User: What chemical problem does this site on ribonuclease VapC pose?

Model: Its mostly helical surface mixes greasy side chains with charges of both signs, so a binder must bury the former without stranding the latter.

User: Here is the target: MKYLLDTNICVYWRKGNDHIEQKILSGGIDNILVSFITASELYYGAYKSERVDENLAMIRNLIDHINVIESDDAISEAFGKLKASLEKAGMIIDDADLFIAACALVHGLTVVTNNTKHFKRIEDLKLDNWI

And the starting minibinder: MEKEKSKSEEEKFEELVKQLRKLFEEFQKEFEEMIKRFKEAFGESGDDGEDEESKERYFLLMLRDFRFRLVLFYFKIVREFREEREEMERRRRQ

A model of the two together, with the target as the first chain:
């Protein structure tokens, strides 16, 4: 099973959450992924931190050694379809979450998040919570 | 042929060990610097109770960051061994 980690899960992992680390180690390098959105948010967190250089080095190390799903045309189309469908149903979900969901739907991934409430609104999206 | 394959694997393993040693050296330097900063704060600033909890917190944060880097280094090792094995199998089939 392949897992797409959201930003908060990556933060909890770095903070030493044992359960998350056990799940990551048991899943293995090929089955643990982050989206370009999560990479962007981690870099943002590093640049606004008190120890910018140290945190940047850590985030680069993560990005260099974990699979990152980049955006492409298939993800862009999935995002547009998903956003239009949710707006028609009267549901507003943040664009960052929609891109993460689009990545997961296109690549058949399970989204790992501690905030499943927003993602549950997306039909056919596989979800897990490692908190 | 097996000697060359064995040499290549040994050279890659030695490079990974060198990188791991470098990571431990960086951790040691950061750890010693943190201890030095704590000693300077205690020797000059005053209240031991407050600074003692701050020192423990900094040590735990450093250990946590090191643990995280070790997992990433483990992923690097696994990836490199897998790529090496796949390359050798591809050459044998050709």
């Amino acid at each position: 099973m392949k897992y797409l980690l959201d930003t908060n899960i990556c933060v909890y992992w770095r903070k030493g959450n044992d359960h998350i680390e056990q799940k990551i180690l048991s899943g293995g390098i090929d089955n643990i992924l982050v989206s370009f959105i999560t990479a962007s948010e981690l870099y943002y967190g590093a640049y606004k931190s008190e120890r910018v250089d140290e945190n940047l080095a850590m985030i680069r190390n993560l990005i260099d050694h974990i699979n990152v799903i980049e955006s492409d045309d298939a993800i862009s189309e999935a995002f547009g379809k998903l956003k239009a469908s949710l707006e028609k149903a009267g549901m507003i979900i943040d664009d960052a979450d929609l891109f993460i969901a689009a990545c997961a739907l296109v690549h058949g991934l399970t989204v790992v998040t501690n905030n499943t409430k927003h993602f549950k609104r997306i039909e056919d999206l596989k979800l897990d919570n490692w908190i | 042929m097996e000697k060359e394959k064995s040499k290549s694997e040994e050279e890659k393993f030695e490079e990974l060990v060198k990188q791991l040693r470098k990571l431990f050296e960086e951790f040691q330097k950061e750890f010693e610097e943190m201890i030095k900063r704590f000693k300077e704060a205690f020797g000059e600033s005053g209240d031991d109770g407050e600074d003692e909890e701050s020192k423990e917190r900094y040590f735990l944060l450093m250990l946590r960051d090191f643990r995280f880097r070790l997992v990433l280094f483990y992923f690097k090792i696994v990836r490199e061994f897998r790529e090496e094995r796949e390359e050798m199998e591809r050459r044998r089939r050709q």

Model: All structures and outcomes here are computed, not measured, with each effect drawn from comparing predicted interfaces. Mutations are in the binder, and each round is compared with the best design so far.

User: Do R37L, R64D and F68D together improve binding?

Model: No, predicted binding is worse, with no reliable pose. Binder F68 lies against target W13, R14, M58 and L62, and R64 against target K15; position 37 makes no steady contact. Putting a charge on that greasy patch is the likeliest problem.

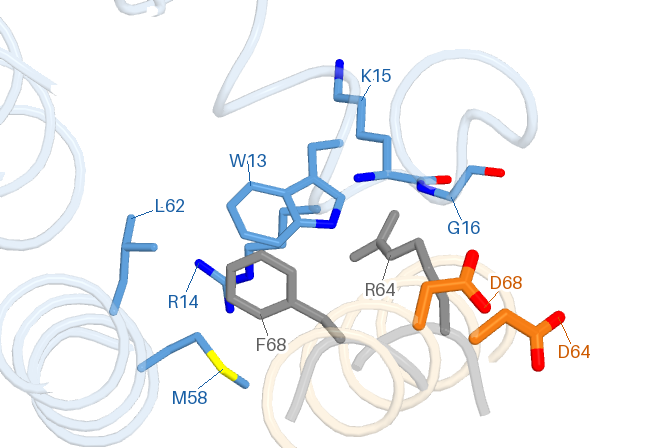
F68D and R64D overlaid on the earlier pose near target W13, K15, M58 and L62, with old side chains gray, new ones orange and target residues blue. The close-ups each come from a single predicted structure, whose polar contacts are dashed; the description keeps to bonds found in a majority of the models.

User: Do R37Q, R67H, V71E and R82N cost us anything?

Model: Yes, binding is predicted to fall, again without a dependable pose. The mutations remove the arginines that pair with target D18, E21 and D30, and replace the valine touching target W13, E21 and L25 with an acid. Any of these could contribute.

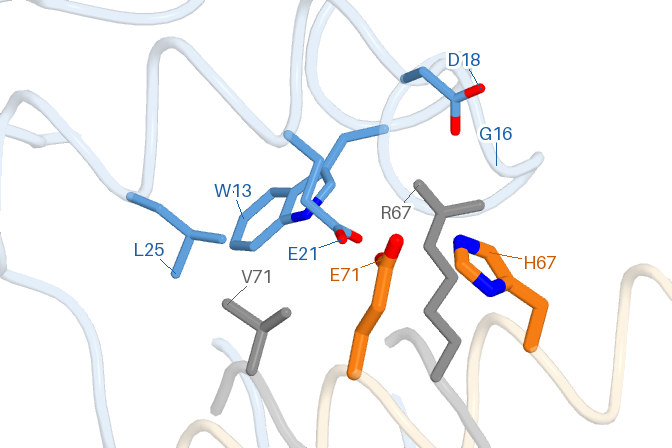
V71E and R67H overlaid on the earlier pose near target W13, D18, E21 and L25.

User: If R69T were made, would binding suffer?

Model: No, modelled binding improves, so it carries forward. The arginine rests on target M58, while threonine only grazes M58 and N61. Contacts hardly explain the gain; perhaps a small, neutral residue fits more easily.

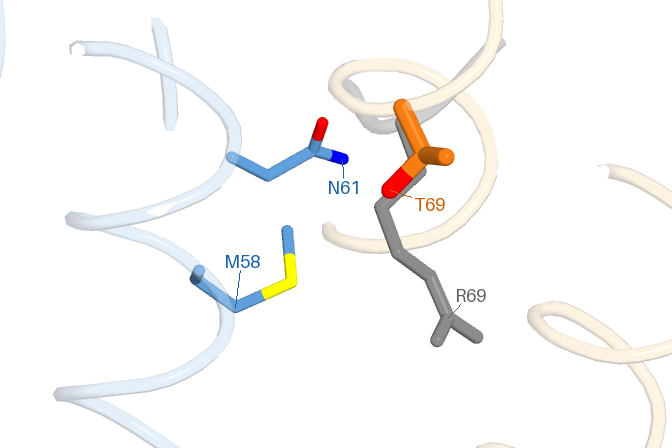
R69T beside target M58 and N61.

User: Would F68G with R82I strengthen the grip?

Model: No, the predicted grip is far weaker, and no pose is convincing. Glycine removes the ring covering target W13, M58 and L62 and tends to loosen helices, while isoleucine cannot form a salt bridge with target D30.

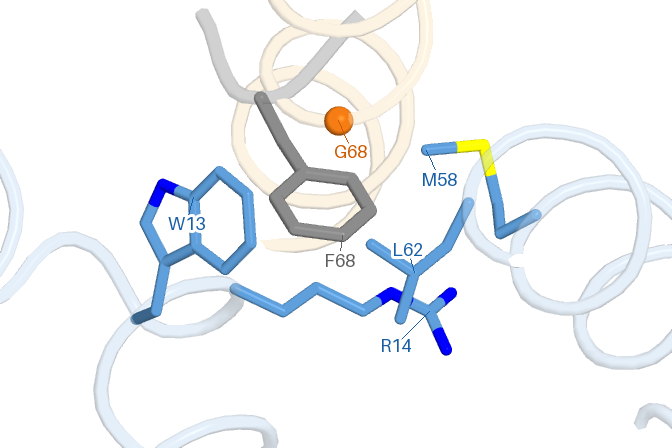
F68G overlaid on the earlier pose near target W13, R14, M58 and L62.

User: Would skipping D47K, E52R and R64Q mean missing a better binder?

Model: Yes, the set is predicted to bind better, and it stays. Like the arginine, binder Q64 touches target K15 and hydrogen-bonds to its backbone; the other positions make no steady contact. Shedding positive charge beside K15 may help, but this is not isolated.

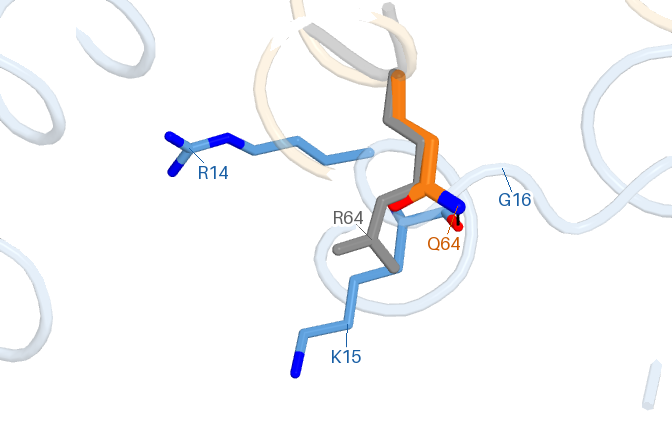
R64Q beside target R14, K15 and G16.

User: Would T69L with V71K be worth keeping?

Model: No, predicted binding declines sharply. Binder L69 sits more fully on target M58 and N61, and K71 pairs with target E21. But the valine's contacts with target W13 and L25 vanish, as does binder R67's bridge to target D18. The new salt bridge probably cannot repay those losses.

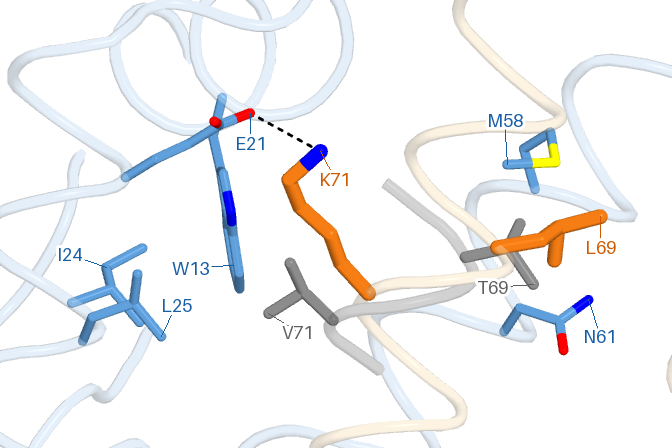
V71K and T69L near target W13, E21, L25, M58 and N61.

User: Do F24Y, Y58N and L61D make it bind better?

Model: No, predicted binding stays about the same, so they are set aside. Binder Y24 newly reaches target L25 and hydrogen-bonds to E21. Meanwhile, position 58 loses its hydrogen bond to target E54 and most of its contact with R51, and position 61 stays clear. Gains and losses may cancel.

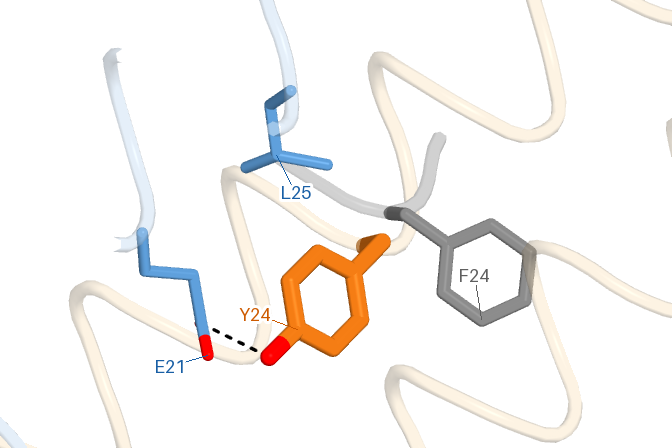
F24Y beside target E21 and L25.

User: Does V78Q cost any binding?

Model: No, modelled binding holds, though without a gain it is not adopted. Where valine brushes target I29, glutamine settles against it and hydrogen-bonds to its backbone. However, binder R79 lets go of target I29 and the H65 backbone, which looks like an even trade.

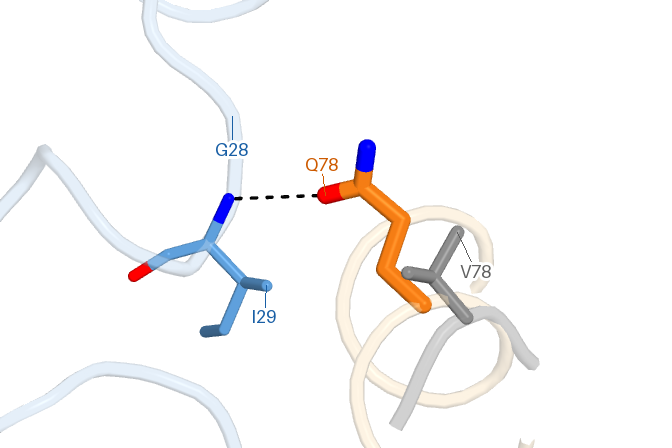
V78Q beside target G28 and I29.

User: Would binding suffer with F68G and V71A?

Model: Yes, it is predicted to suffer badly, with no trustworthy pose. Both original side chains touch target W13, so shrinking them presumably uncovers the middle of the hydrophobic patch.

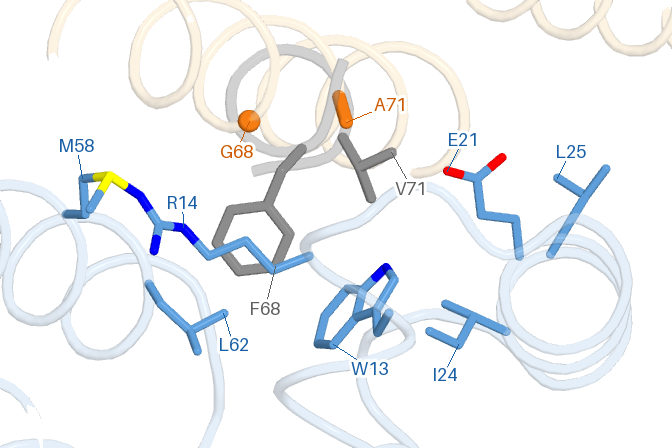
F68G and V71A overlaid on the earlier pose near target W13, L25, M58 and L62.

User: Would M62D with V71F tighten the grip?

Model: Yes, predicted binding strengthens, and both carry forward. Binder F71 keeps the valine's contacts and also reaches target I24. Binder D62 pairs with target R51, where methionine had no steady partner. Either could outweigh the loss of binder R67's links to target G16 and D18.

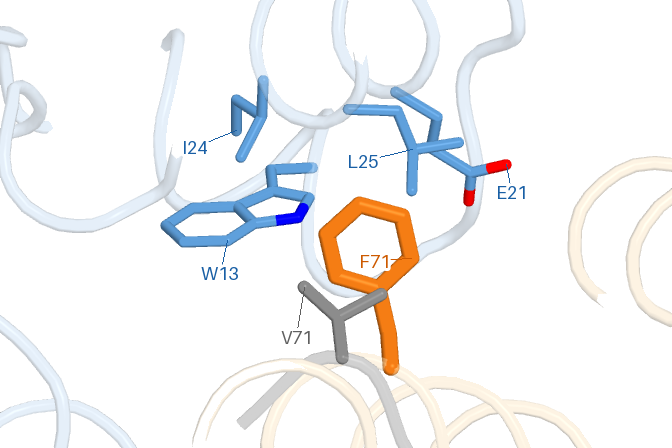
V71F against target W13, E21, I24 and L25.

User: Would passing over F24Y with V78Q mean missing an improvement?

Model: No, predicted binding declines. Binder F24 skims target L25, but now neither Y24 nor Q78 holds a steady contact. Binder R67 even regains target D18, so the contacts leave the drop largely unexplained.

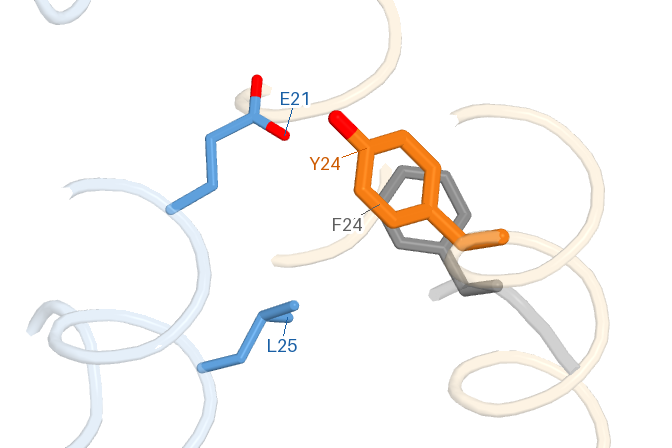
F24Y near target E21 and L25.

User: Would Q28M, Y58N, L61D and E83R be worth adopting?

Model: Yes, modelled binding improves, and all are kept. Binder N58 hydrogen-bonds to target R51, replacing the tyrosine's bond to target E50, while D61 stays at R51's fringe. Position 28 loses a faint contact with target E21, and 83 has no steady one. Y58N and L61D brought no gain alongside F24Y earlier, so context may matter, perhaps the nearby binder D62.

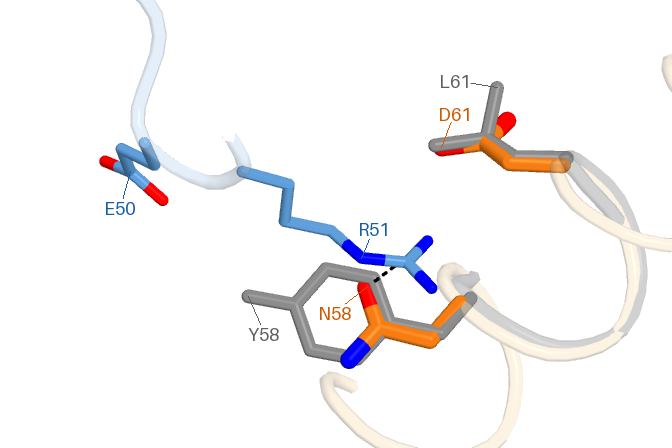
Y58N and L61D near target E50 and R51.

User: Do S54K, F59K and K76S improve binding?

Model: No, the prediction is about level, so they are left out. Binder K54 gains a salt bridge with target E50, and S76 hydrogen-bonds to target H65, which the lysine only skimmed. Position 59 stays clear. Such peripheral bonds may do little more than replace bonds to water.

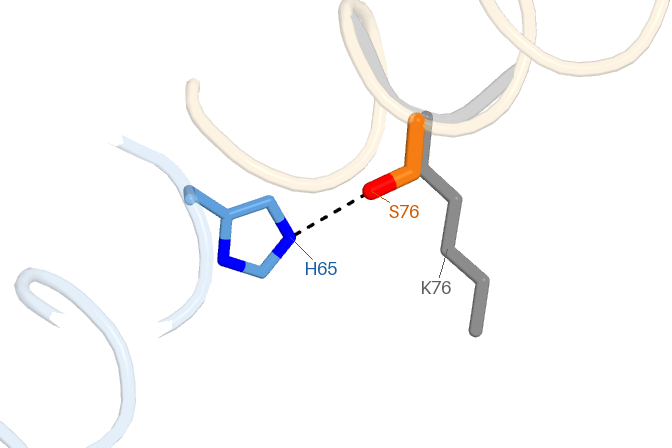
K76S beside target H65.

User: Does K7M cost anything?

Model: No, predicted binding holds, but it is not carried forward. Neither side chain touches the target steadily.

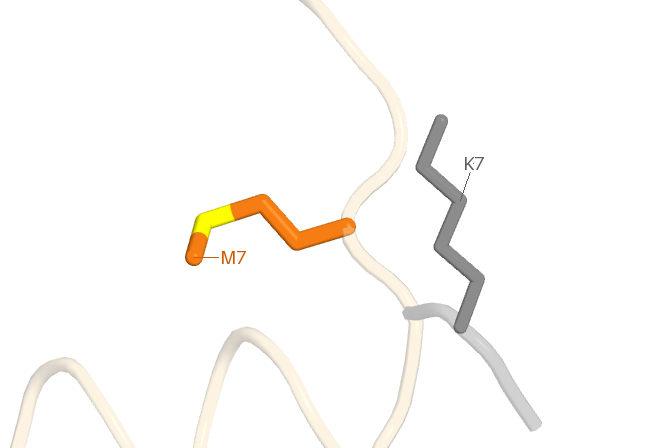
K7M, with the old binder overlaid on the new pose and no target residue close enough to draw.

User: Would binding suffer with R37A and G49D?

Model: No, it is expected to hold steady, leaving the best design so far unchanged. Position 37 in the first helix and 49 in the loop lack steady target contacts before and after.

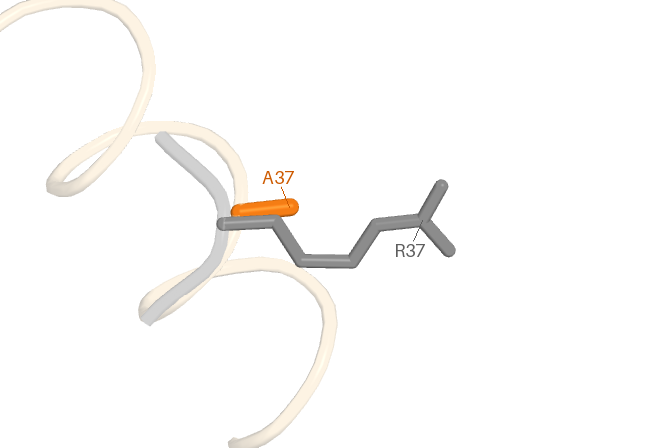
R37A, with no target residue close enough to draw.

User: Would E32D, Q64M, F68L and L72V strengthen the grip?

Model: No, the predicted grip weakens. Binder L68 no longer reaches target L62, and V72 gives up target W13, N61 and L62, touching I29 and H65. Methionine loses the hydrogen bond to target K15's backbone, and binder D32 sits near the like-charged target D18. Thinner packing is a plausible cause, though not an isolated one.

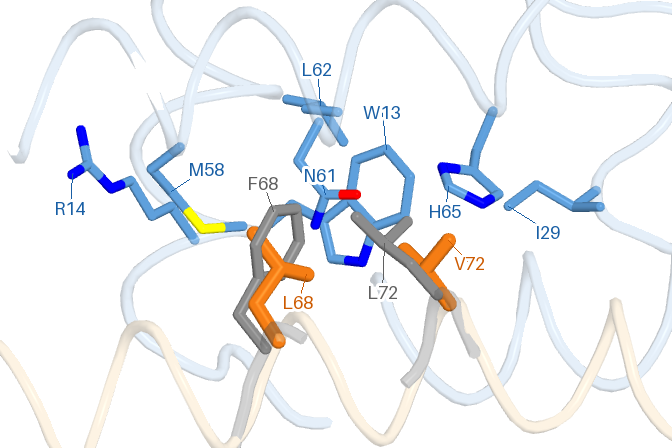
F68L and L72V near target W13, I29, M58, L62 and H65.

User: Which design comes out best?

Model: The one from round twelve, predicted to bind far better than the start, with a confident interface. It carries Q28M, D47K, E52R, Y58N, L61D, M62D, R64Q, R69T, V71F and E83R.

Its sequence: MEKEKSKSEEEKFEELVKQLRKLFEEFMKEFEEMIKRFKEAFGESGKDGEDRESKERNFLDDLQDFRFTLFLFYFKIVREFRREREEMERRRRQ

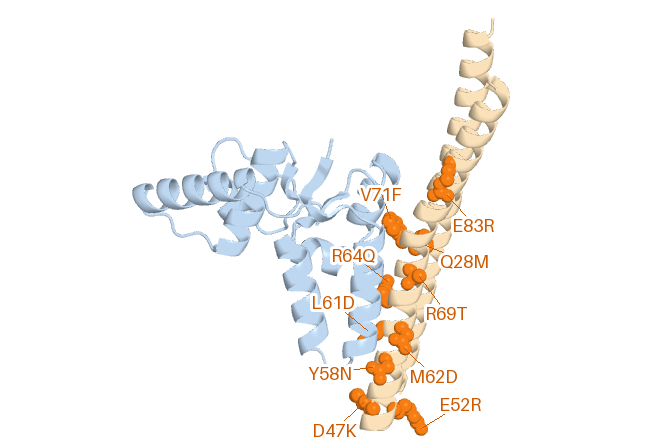
The final complex, with the target pale blue, the binder pale orange and side chains that differ from the start as orange spheres.

User: So what does this target want from a binder?

Model: The predictions favor large hydrophobic side chains along the binder's second helix. F68, F71 and L72 surround target W13 and reach I24, L25, M58 and L62, while Y74 and F75 extend the cover over target L25 and I29.

Around that core, the favored design matches charges: binder D62 with target R51, D65 with R14, R67 with E21 and R79 with D30. Neutral polar residues suit binder positions 58, 64 and 69, hydrogen-bonding to target R51, the K15 backbone and N61 respectively. Of the adopted mutations, only R69T is tested alone.

The predictions argue against shrinking binder positions 68, 71 and 72 or putting charge at 68 or 71, although those changes always come with others. Extra polar contacts at the rim do not reliably help, particularly when they displace existing ones.